# Editing a nanobody against a probable response regulator

The target is a probable response regulator from Gammaproteobacteria.

Target sequence: MMSEHQELNILLVEDDDIDAKAVIRGFKKLKLVNPIVRASNGQEALDILLGNNSKVSITKPYIILLDINMPVMGGIEFLTLVREDPALKGAIIFVLTTSDVDADRVSAYQNNIAGYILKSNVGDGFKEVVSLVEKFSRLVILPK

Starting nanobody, numbered sequentially rather than by an antibody scheme: EVQLVESGGGLVQAGGSLRLSCVASGIGANLNSMAWYRQPPGNERDWVATIVNGNTYYADSVKGRFTVSRDNAKNTLYLQMNSLEPEDTATYYCWDYRKRIWGQGTLVTVSS

Folding the sequences together gives this model.
Amino acid sequence: MMSEHQELNILLVEDDDIDAKAVIRGFKKLKLVNPIVRASNGQEALDILLGNNSKVSITKPYIILLDINMPVMGGIEFLTLVREDPALKGAIIFVLTTSDVDADRVSAYQNNIAGYILKSNVGDGFKEVVSLVEKFSRLVILPK
Amino acid sequence: EVQLVESGGGLVQAGGSLRLSCVASGIGANLNSMAWYRQPPGNERDWVATIVNGNTYYADSVKGRFTVSRDNAKNTLYLQMNSLEPEDTATYYCWDYRKRIWGQGTLVTVSS
């Protein structure tokens, strides 16, 4: 029995243009056509998720790729607000970051992230993260 | 059942100051995760500032001029606006992240 593929949207929360472009190129290299919406900080990401941004929106199902080392609003504060919101608190969030600090990892998992991924561990062009997201979207039933 | 009521808007000359208030009322009201937005005439609502668990964040356009604070005993969120510019003319709204509710807004007009 063939299951119907879900269209998975990606919210990429990343302030570094080089890294954001590298992730987007990684999806293209694996021929993945998932829509990617980029936010440059936690507040912009929140406005997109809450529907408080009139120019950019994202629809379910989606996952969030989150860098916690960002200016303006850092990833931990973003996580706190997402988990407080009844409609957003179930969001699937992977942290993708340069931070190797134990306290950051503990804080992120206390906010129920799906995984904490060091950018140093993801291979050329973020290939391993893109592959993880593809397999996750194909194997996992996400809330609509 | 939570309600937000803004006040303190008015007409002010460029360079002046105003303090806006947002009073939260009703069962379950608290100010832990709140924001200010503004809607300039004929334009869309823009983010101004956020307070979450005592930490504050500001849009670049207001950073250094606006300050968010709160008085939990009075269930009141404040926005202190200094060095006002004509571009700050807008209806200002408070937002409660947890309840997903807006206040009714208070109009600020900054004349040159």
């Amino acid at each position: 029995m063939m299951s119907e593929h879900q269209e998975l949207n990606i919210l990429l929360v990343e302030d570094d243009d080089i890294d954001a472009k590298a992730v987007i190129r990684g999806f293209k290299k694996l021929k993945l056509v998932n829509p990617i919406v980029r936010a440059s900080n936690g507040q912009e990401a929140l406005d997109i998720l809450l529907g408080n941004n009139s120019k950019v929106s994202i629809t379910k199902p989606y996952i969030i790729l989150l860098d916690i080392n960002m200016p303006v609003m850092g990833g931990i504060e973003f996580l706190t607000l997402v988990r407080e919101d009844p409609a957003l608190k179930g969001a699937i969030i992977f942290v993708l970051t340069t931070s190797d600090v134990d306290a950051d990892r503990v804080s992120a998992y206390q906010n129920n992230i799906a995984g904490y991924i060091l950018k140093s561990n993801v291979g050329d062009g973020f290939k391993e993260v893109v592959s993880l997201v593809e397999k996750f979207s194909r194997l996992v039933i996400l809330p609509k | 059942e939570v309600q937000l009521v803004e006040s303190g808007g008015g007409l002010v000359q460029a360079g002046g100051s105003l303090r806006l208030s947002c009073v939260a009322s009703g069962i379950g009201a608290n100010l832990n995760s709140m924001a200010w937005y503004r809607q300039p005439p004929g334009n869309e609502r823009d983010w101004v500032a956020t307070i979450v668990n005592g930490n504050t964040y500001y849009a670049d356009s207001v950073k250094g001029r606006f300050t968010v604070s709160r008085d939990n005993a009075k269930n009141t969120l404040y926005l202190q606006m200094n060095s006002l510019e004509p571009e700050d003319t807008a209806t200002y709204y408070c937002w409660d992240y947890r309840k997903r509710i807006w206040g009714q807004g208070t109009l600020v007009t900054v004349s040159s």

All structures and effects of edits described here come from computational prediction, not from measurement.

## Mutant 1: S33L+Y57F+R98G+R100I

Binder S33 hydrogen-bonds to target E84, which binder R98 also touches. Binder Y57 rests against target V72, M73 and E77, and binder R100 forms a salt bridge with target D85. What follows from changing all four?

Result: The mutant is predicted to diminish binding greatly and has no reliable pose. Losing polar links to the target's acidic residues may contribute, but no edit can be singled out.

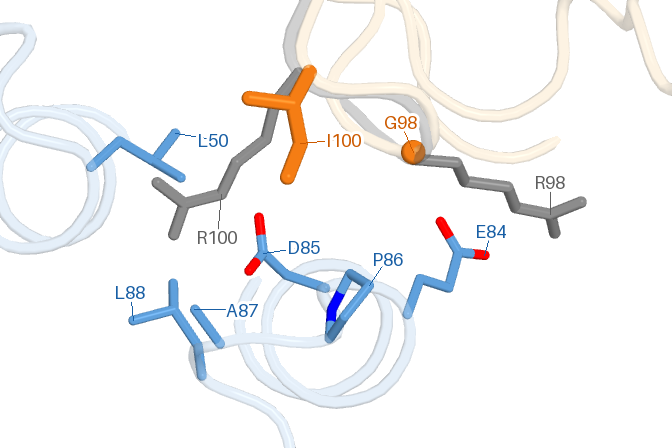
R100I and R98G are overlaid on the earlier pose near target E84 and D85, with old side chains gray, new ones orange and target residues blue. Only one of the repeated predictions is pictured each time, with dashes for its possible hydrogen bonds; a bond that most other predictions lack is treated as absent in the text.

## Mutant 2: T50V+R100K

Binder T50 hydrogen-bonds to target Q43 and touches target M73, while binder R100 pairs with target D85. How do two similar side chains compare?

Result: They are predicted to diminish binding sharply, leaving the binder's placement uncertain. Valine lacks threonine's hydroxyl, and lysine lacks arginine's broad guanidinium group; either loss could matter.

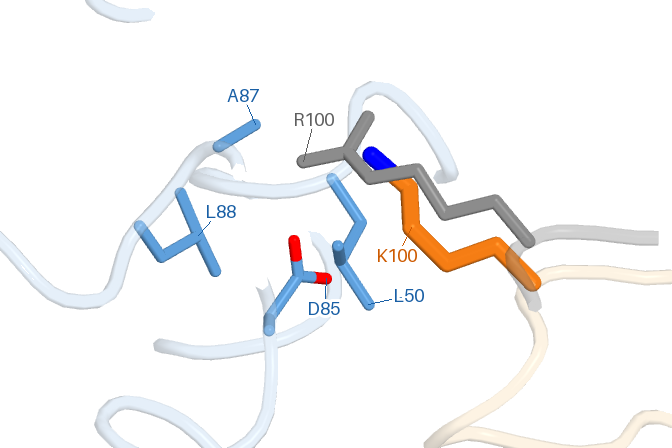
R100K is shown with target L50, D85, A87 and L88.

## Mutant 3: T56I

T56, in the binder's CDR2, makes no lasting contact with the target. What does isoleucine do here?

Result: The edit is predicted to boost binding, and this mutant becomes the working design. I56 has no lasting contact either, although binder V52 now also touches target T80. A small adjustment of the loop is possible, but direct contacts at position 56 do not explain the gain.

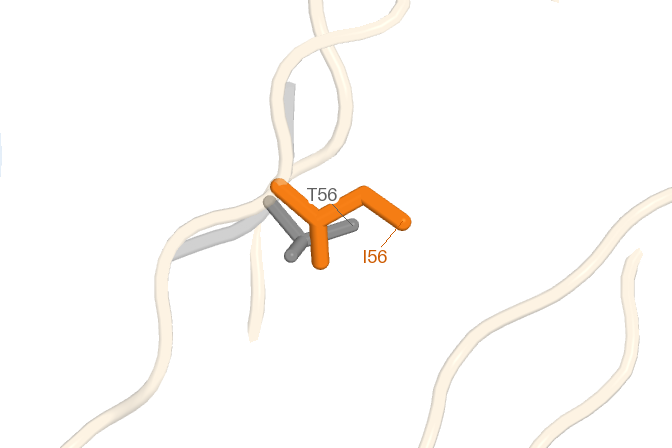
T56I is shown, with no target residue near enough to draw.

## Mutant 4: Y57F+Y58F+R98K+K99R

Binder Y57 lies against target V72, M73 and E77, and in the working design hydrogen-bonds to the last. Binder R98 grazes target E84 and P86, while binder Y58 and K99 have no consistent contact. What comes of removing two hydroxyls and exchanging two basic residues?

Result: Together the edits are predicted to boost binding, and all four join the working design. F57 keeps the same neighbors without the hydrogen bond, suggesting that the ring is sufficient. F58 brushes target V72, K98 retains the light contacts, and R99 makes no lasting ones. Binder Y37 regains a hydrogen bond to target N52. The credit belongs to the set as a whole.

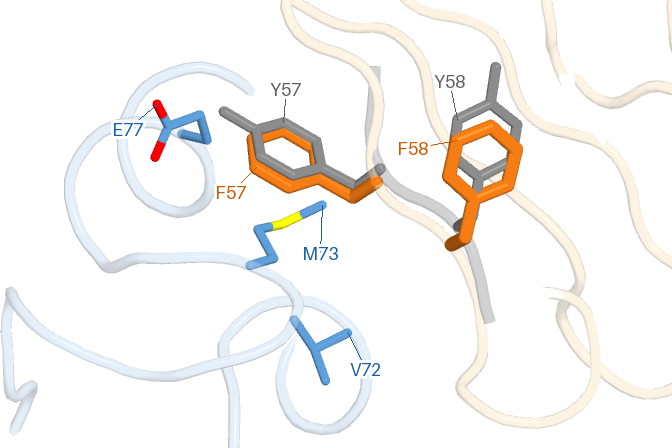
Y57F and Y58F appear beside target V72, M73 and E77.

## Mutant 5: Y97N

Y97, in the binder's CDR3, hydrogen-bonds to target Q43 and nestles against target L46, L50 and L81. How does asparagine fare there?

Result: Binding is predicted to diminish steeply, and no dependable pose emerges. Asparagine can form hydrogen bonds, but it is probably too short and polar to cover three leucines.

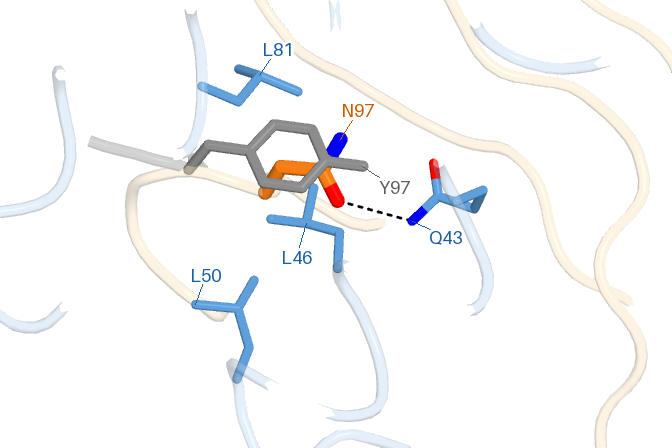
Y97N is shown among target Q43, L46, L50 and L81.

## Mutant 6: V52I

V52, in the binder's CDR2, sits against E77, T80 and L81 on a target helix. What is the effect of one more carbon?

Result: This small edit is predicted to diminish binding greatly. I52 touches the same three residues, so the contacts do not explain the drop. The site may be too snug for the extra bulk.

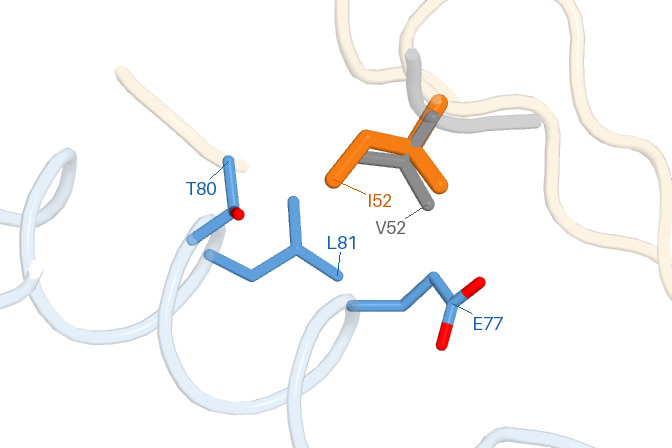
V52I is drawn with target E77, T80 and L81.

## Mutant 7: S33T+T50V+V52A+N55S

Binder S33, T50 and N55 hydrogen-bond to target E84, Q43 and E77, respectively. T50 also meets target M73, and binder V52 meets target E77, T80 and L81. What happens when all four change?

Result: The combination is predicted to diminish binding severely, with no trustworthy pose. Lost hydrogen bonds or looser packing could be responsible. T50V also appears in mutant 2, but neither mutant isolates it.

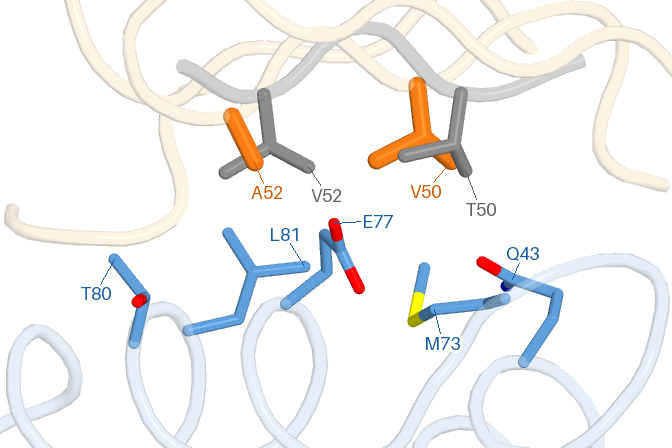
T50V and V52A appear with target Q43, M73, E77, T80 and L81.

## Mutant 8: Y97L+K98M

Binder Y97 spans target Q43 and the three leucines, while binder K98 only skims target E84 and P86. How do two nonpolar replacements perform?

Result: The pair is predicted to diminish binding by a wide margin, and its contacts cannot be assigned. Leucine is hydrophobic but lacks tyrosine's ring, reach and hydroxyl. That is a plausible cause, though K98M may contribute.

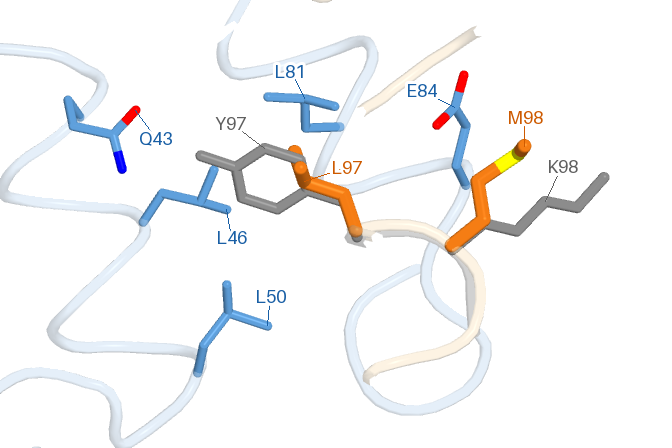
Y97L and K98M are overlaid on the earlier pose near target Q43, L46, L50, L81 and E84.

## Mutant 9: V52W+F57L

Binder V52 contacts target E77, T80 and L81, and binder F57 covers target V72, M73 and E77. What if the first grows and the second shrinks?

Result: Predicted binding diminishes sharply, without a settled pose. Tryptophan probably crowds a site that disfavors even isoleucine, and losing the ring at position 57 may add to the cost.

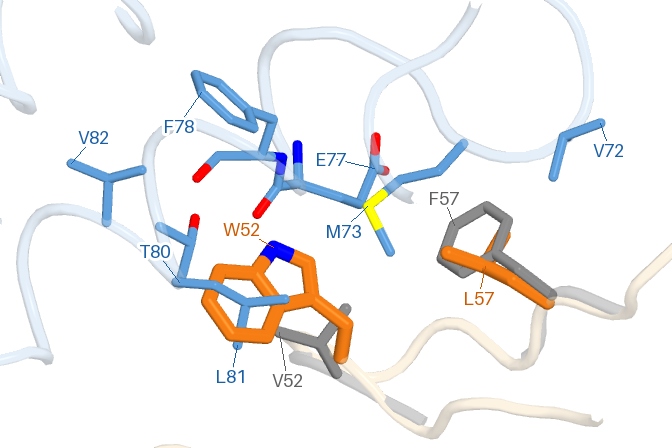
V52W and F57L are placed on the earlier pose beside target V72, M73, E77, T80 and L81.

## Mutant 10: N53Y+Y97E

Binder N53 hydrogen-bonds to target T80, while binder Y97 bonds to target Q43 and covers the leucine patch. What do tyrosine and glutamate bring to these positions?

Result: They are predicted to diminish binding greatly, and no clear arrangement emerges. Burying a charge against leucines is likely to be costly, although the effect of N53Y cannot be separated out.

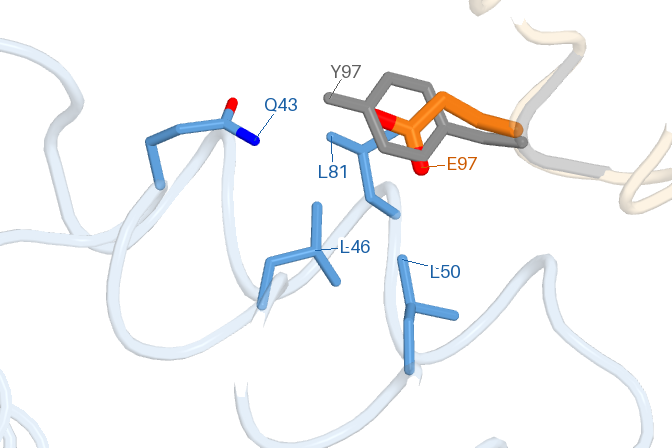
Y97E is overlaid on the earlier pose among target Q43, L46, L50 and L81.

## Mutant 11: R100D

R100, in the binder's CDR3, leans on D85 in a target loop and forms a salt bridge with it. What does reversing the charge do?

Result: The reversal is predicted to diminish binding drastically. No reliable pose is available, but aspartate presumably replaces the attraction to target D85 with repulsion.

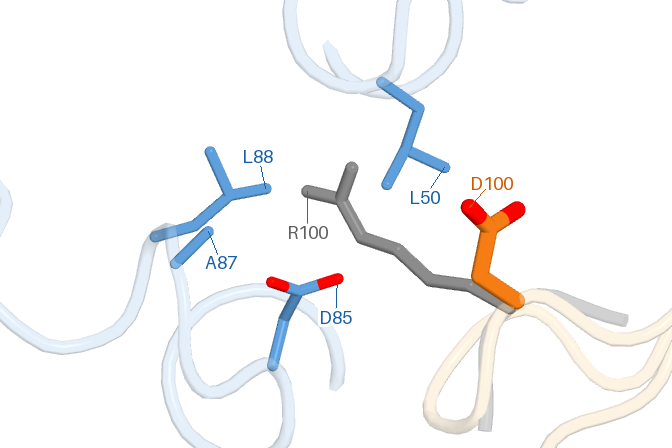
R100D is placed on the earlier pose near target L50, D85, A87 and L88.

## Mutant 12: F57W

The ring of binder F57 rests on target V72, M73 and E77. How does a larger aromatic compare?

Result: Tryptophan is predicted to diminish binding heavily, leaving the pose unresolved. Since both tyrosine and phenylalanine fit here, the fused double ring may be too wide.

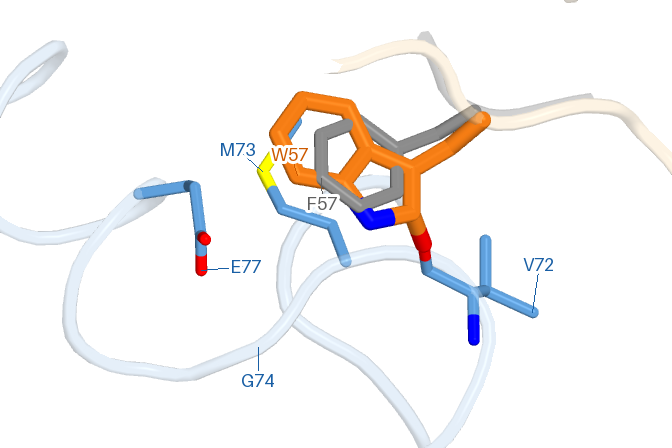
F57W is shown with target V72, M73, G74 and E77.

## Mutant 13: R100G

Binder R100 both touches target D85 and pairs with its charge. What happens with no side chain at all?

Result: Binding is predicted to diminish greatly, and the binder has no well-defined position. Glycine adds no repulsion, so losing the arginine's interactions may be enough, though added loop flexibility could also matter.

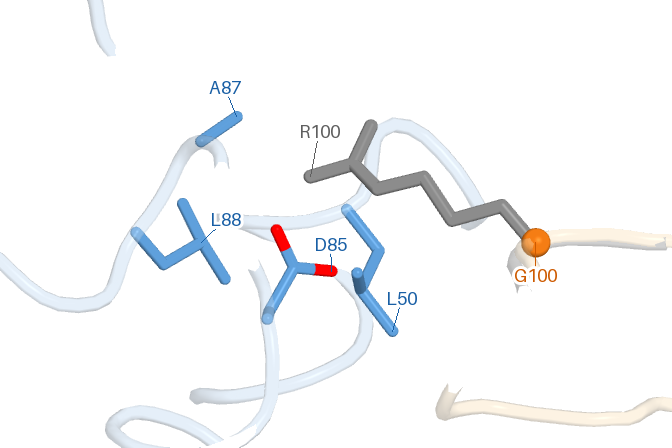
R100G is overlaid on the earlier pose beside target L50, D85, A87 and L88.

## Mutant 14: N53H+W95L

Binder N53 hydrogen-bonds to target T80, and W95, in the binder's CDR3, presses against target L50. What comes of adding a ring at one site and removing the rings at the other?

Result: This mutant is predicted to boost binding, and both edits enter the working design. H53 hydrogen-bonds to target E84 instead of T80. L95 gives up target L50 and only brushes target N52. The carboxylate may be a better hydrogen-bond partner, or the smaller leucine may ease the fit; the two effects cannot be told apart.

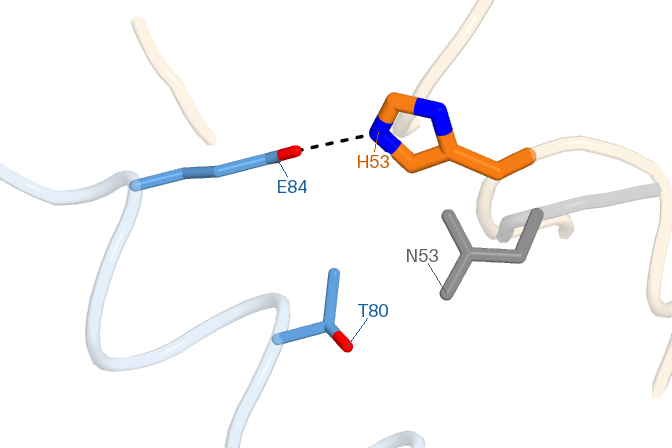
N53H is drawn with target T80 and E84.

## Mutant 15: H53G+F57Y+Y97N+K98R

Binder H53 bonds to target E84, and binder F57 covers target V72, M73 and E77. Binder Y97 engages target Q43 and the leucines, while binder K98 grazes target E84 and P86. How do two smaller residues and two reversions fare?

Result: The set is predicted to diminish binding severely and yields no credible pose. Y97N has a similar effect alone in mutant 5 and could account for this, though the other edits may contribute.

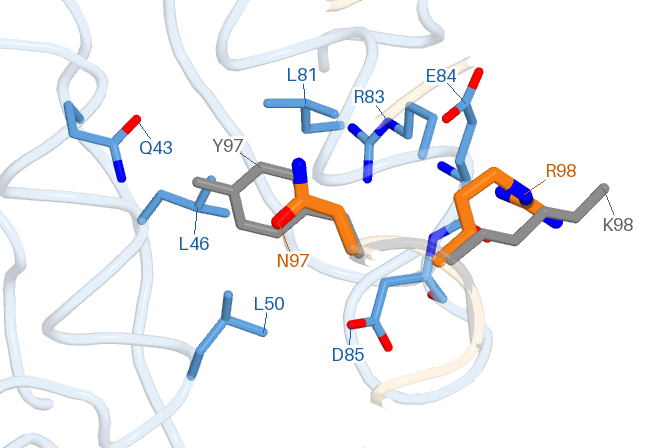
Y97N and K98R are placed on the earlier pose near target Q43, L46, L50, L81 and E84.

## Mutant 16: T50I+V52G+L95H+R100K

Binder T50 contacts target Q43 and M73, binder V52 meets target E77, T80 and L81, and binder L95 skims target N52. Binder R100 pairs with target D85 and now also touches target L50. What does replacing all four do?

Result: These edits are predicted to diminish binding steeply, with the new contacts uncertain. Possible causes include the missing hydroxyl at position 50, lost packing at 52 and the shorter side chain at 100, but none is isolated.

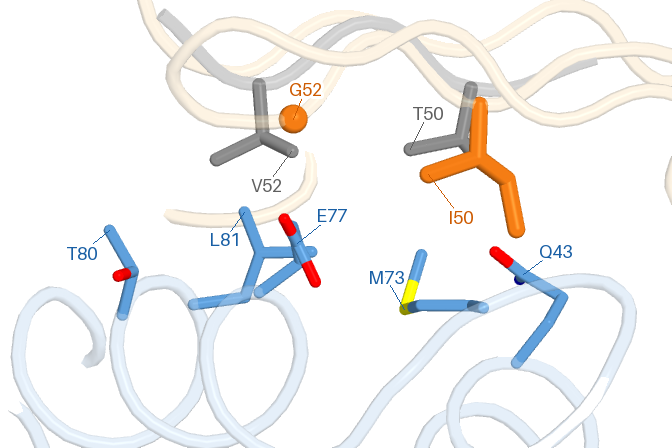
T50I and V52G are overlaid on the earlier pose with target Q43, M73, E77, T80 and L81.

## Mutant 17: S33D

S33, in the binder's CDR1, hydrogen-bonds to target E84. How does aspartate behave in its place?

Result: It is predicted to diminish binding greatly, and no convincing pose is found. Serine can donate a hydrogen bond to the glutamate, whereas aspartate probably repels it.

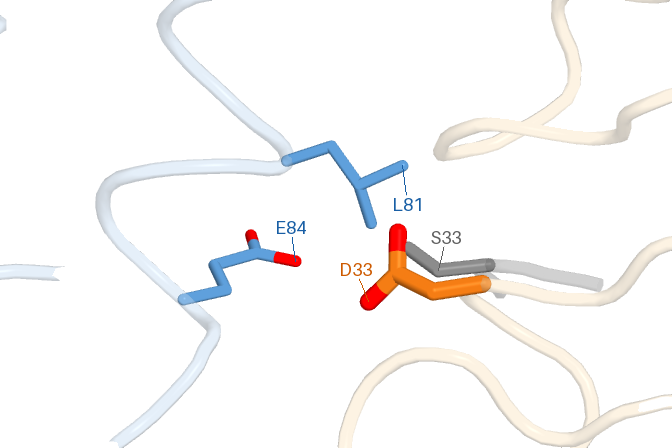
S33D appears beside target L81 and E84.

## Mutant 18: Y97D

Binder Y97 hydrogen-bonds to target Q43 while lying against target L46, L50 and L81. What is the effect of aspartate here?

Result: Predicted binding diminishes sharply, with no reliable placement. As with asparagine, leucine and glutamate, the likely problem is that the replacement cannot both cover the leucines and bond to target Q43.

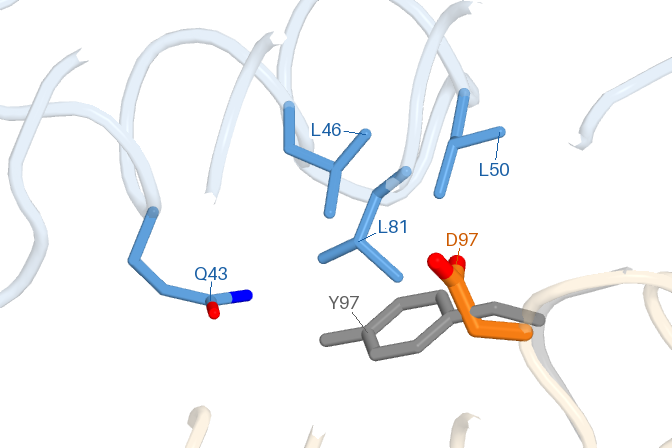
Y97D is placed on the earlier pose among target Q43, L46, L50 and L81.

## What this target wants from a binder

The best design is mutant 14, which carries N53H+T56I+Y57F+Y58F+W95L+R98K+K99R. Together these edits are predicted to boost binding greatly over the start, and the interface is modelled with confidence.

Final sequence: EVQLVESGGGLVQAGGSLRLSCVASGIGANLNSMAWYRQPPGNERDWVATIVHGNIFFADSVKGRFTVSRDNAKNTLYLQMNSLEPEDTATYYCLDYKRRIWGQGTLVTVSS

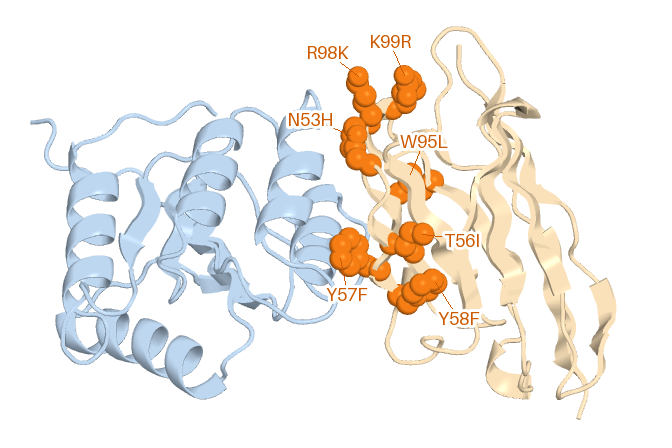
The final complex shows the target in pale blue and the binder in pale orange, with side chains that differ from the start as orange spheres.

The predictions favor tyrosine at binder position 97, covering target L46, L50 and L81 while bonding to target Q43. They favor a compact valine at 52 against target E77, T80 and L81, and a single aromatic ring at 57 over target V72 and M73. The target's acidic E84 and D85 appear to want hydrogen-bond donors and positive charge, supplied by binder S33, H53 and R100.

Binder T50, with framework residues Y37 and W47, adds hydrogen bonds to target Q43, while binder E44 and W102 touch target S54 and N52, respectively. None of these binder positions is tested alone. Isoleucine is favored at 56 despite having no lasting contact, and the other retained edits are supported only as groups.

The predictions argue against acidic residues at binder positions 33, 97 and 100, against enlarging V52 or putting tryptophan at 57, and against shortening Y97 or R100.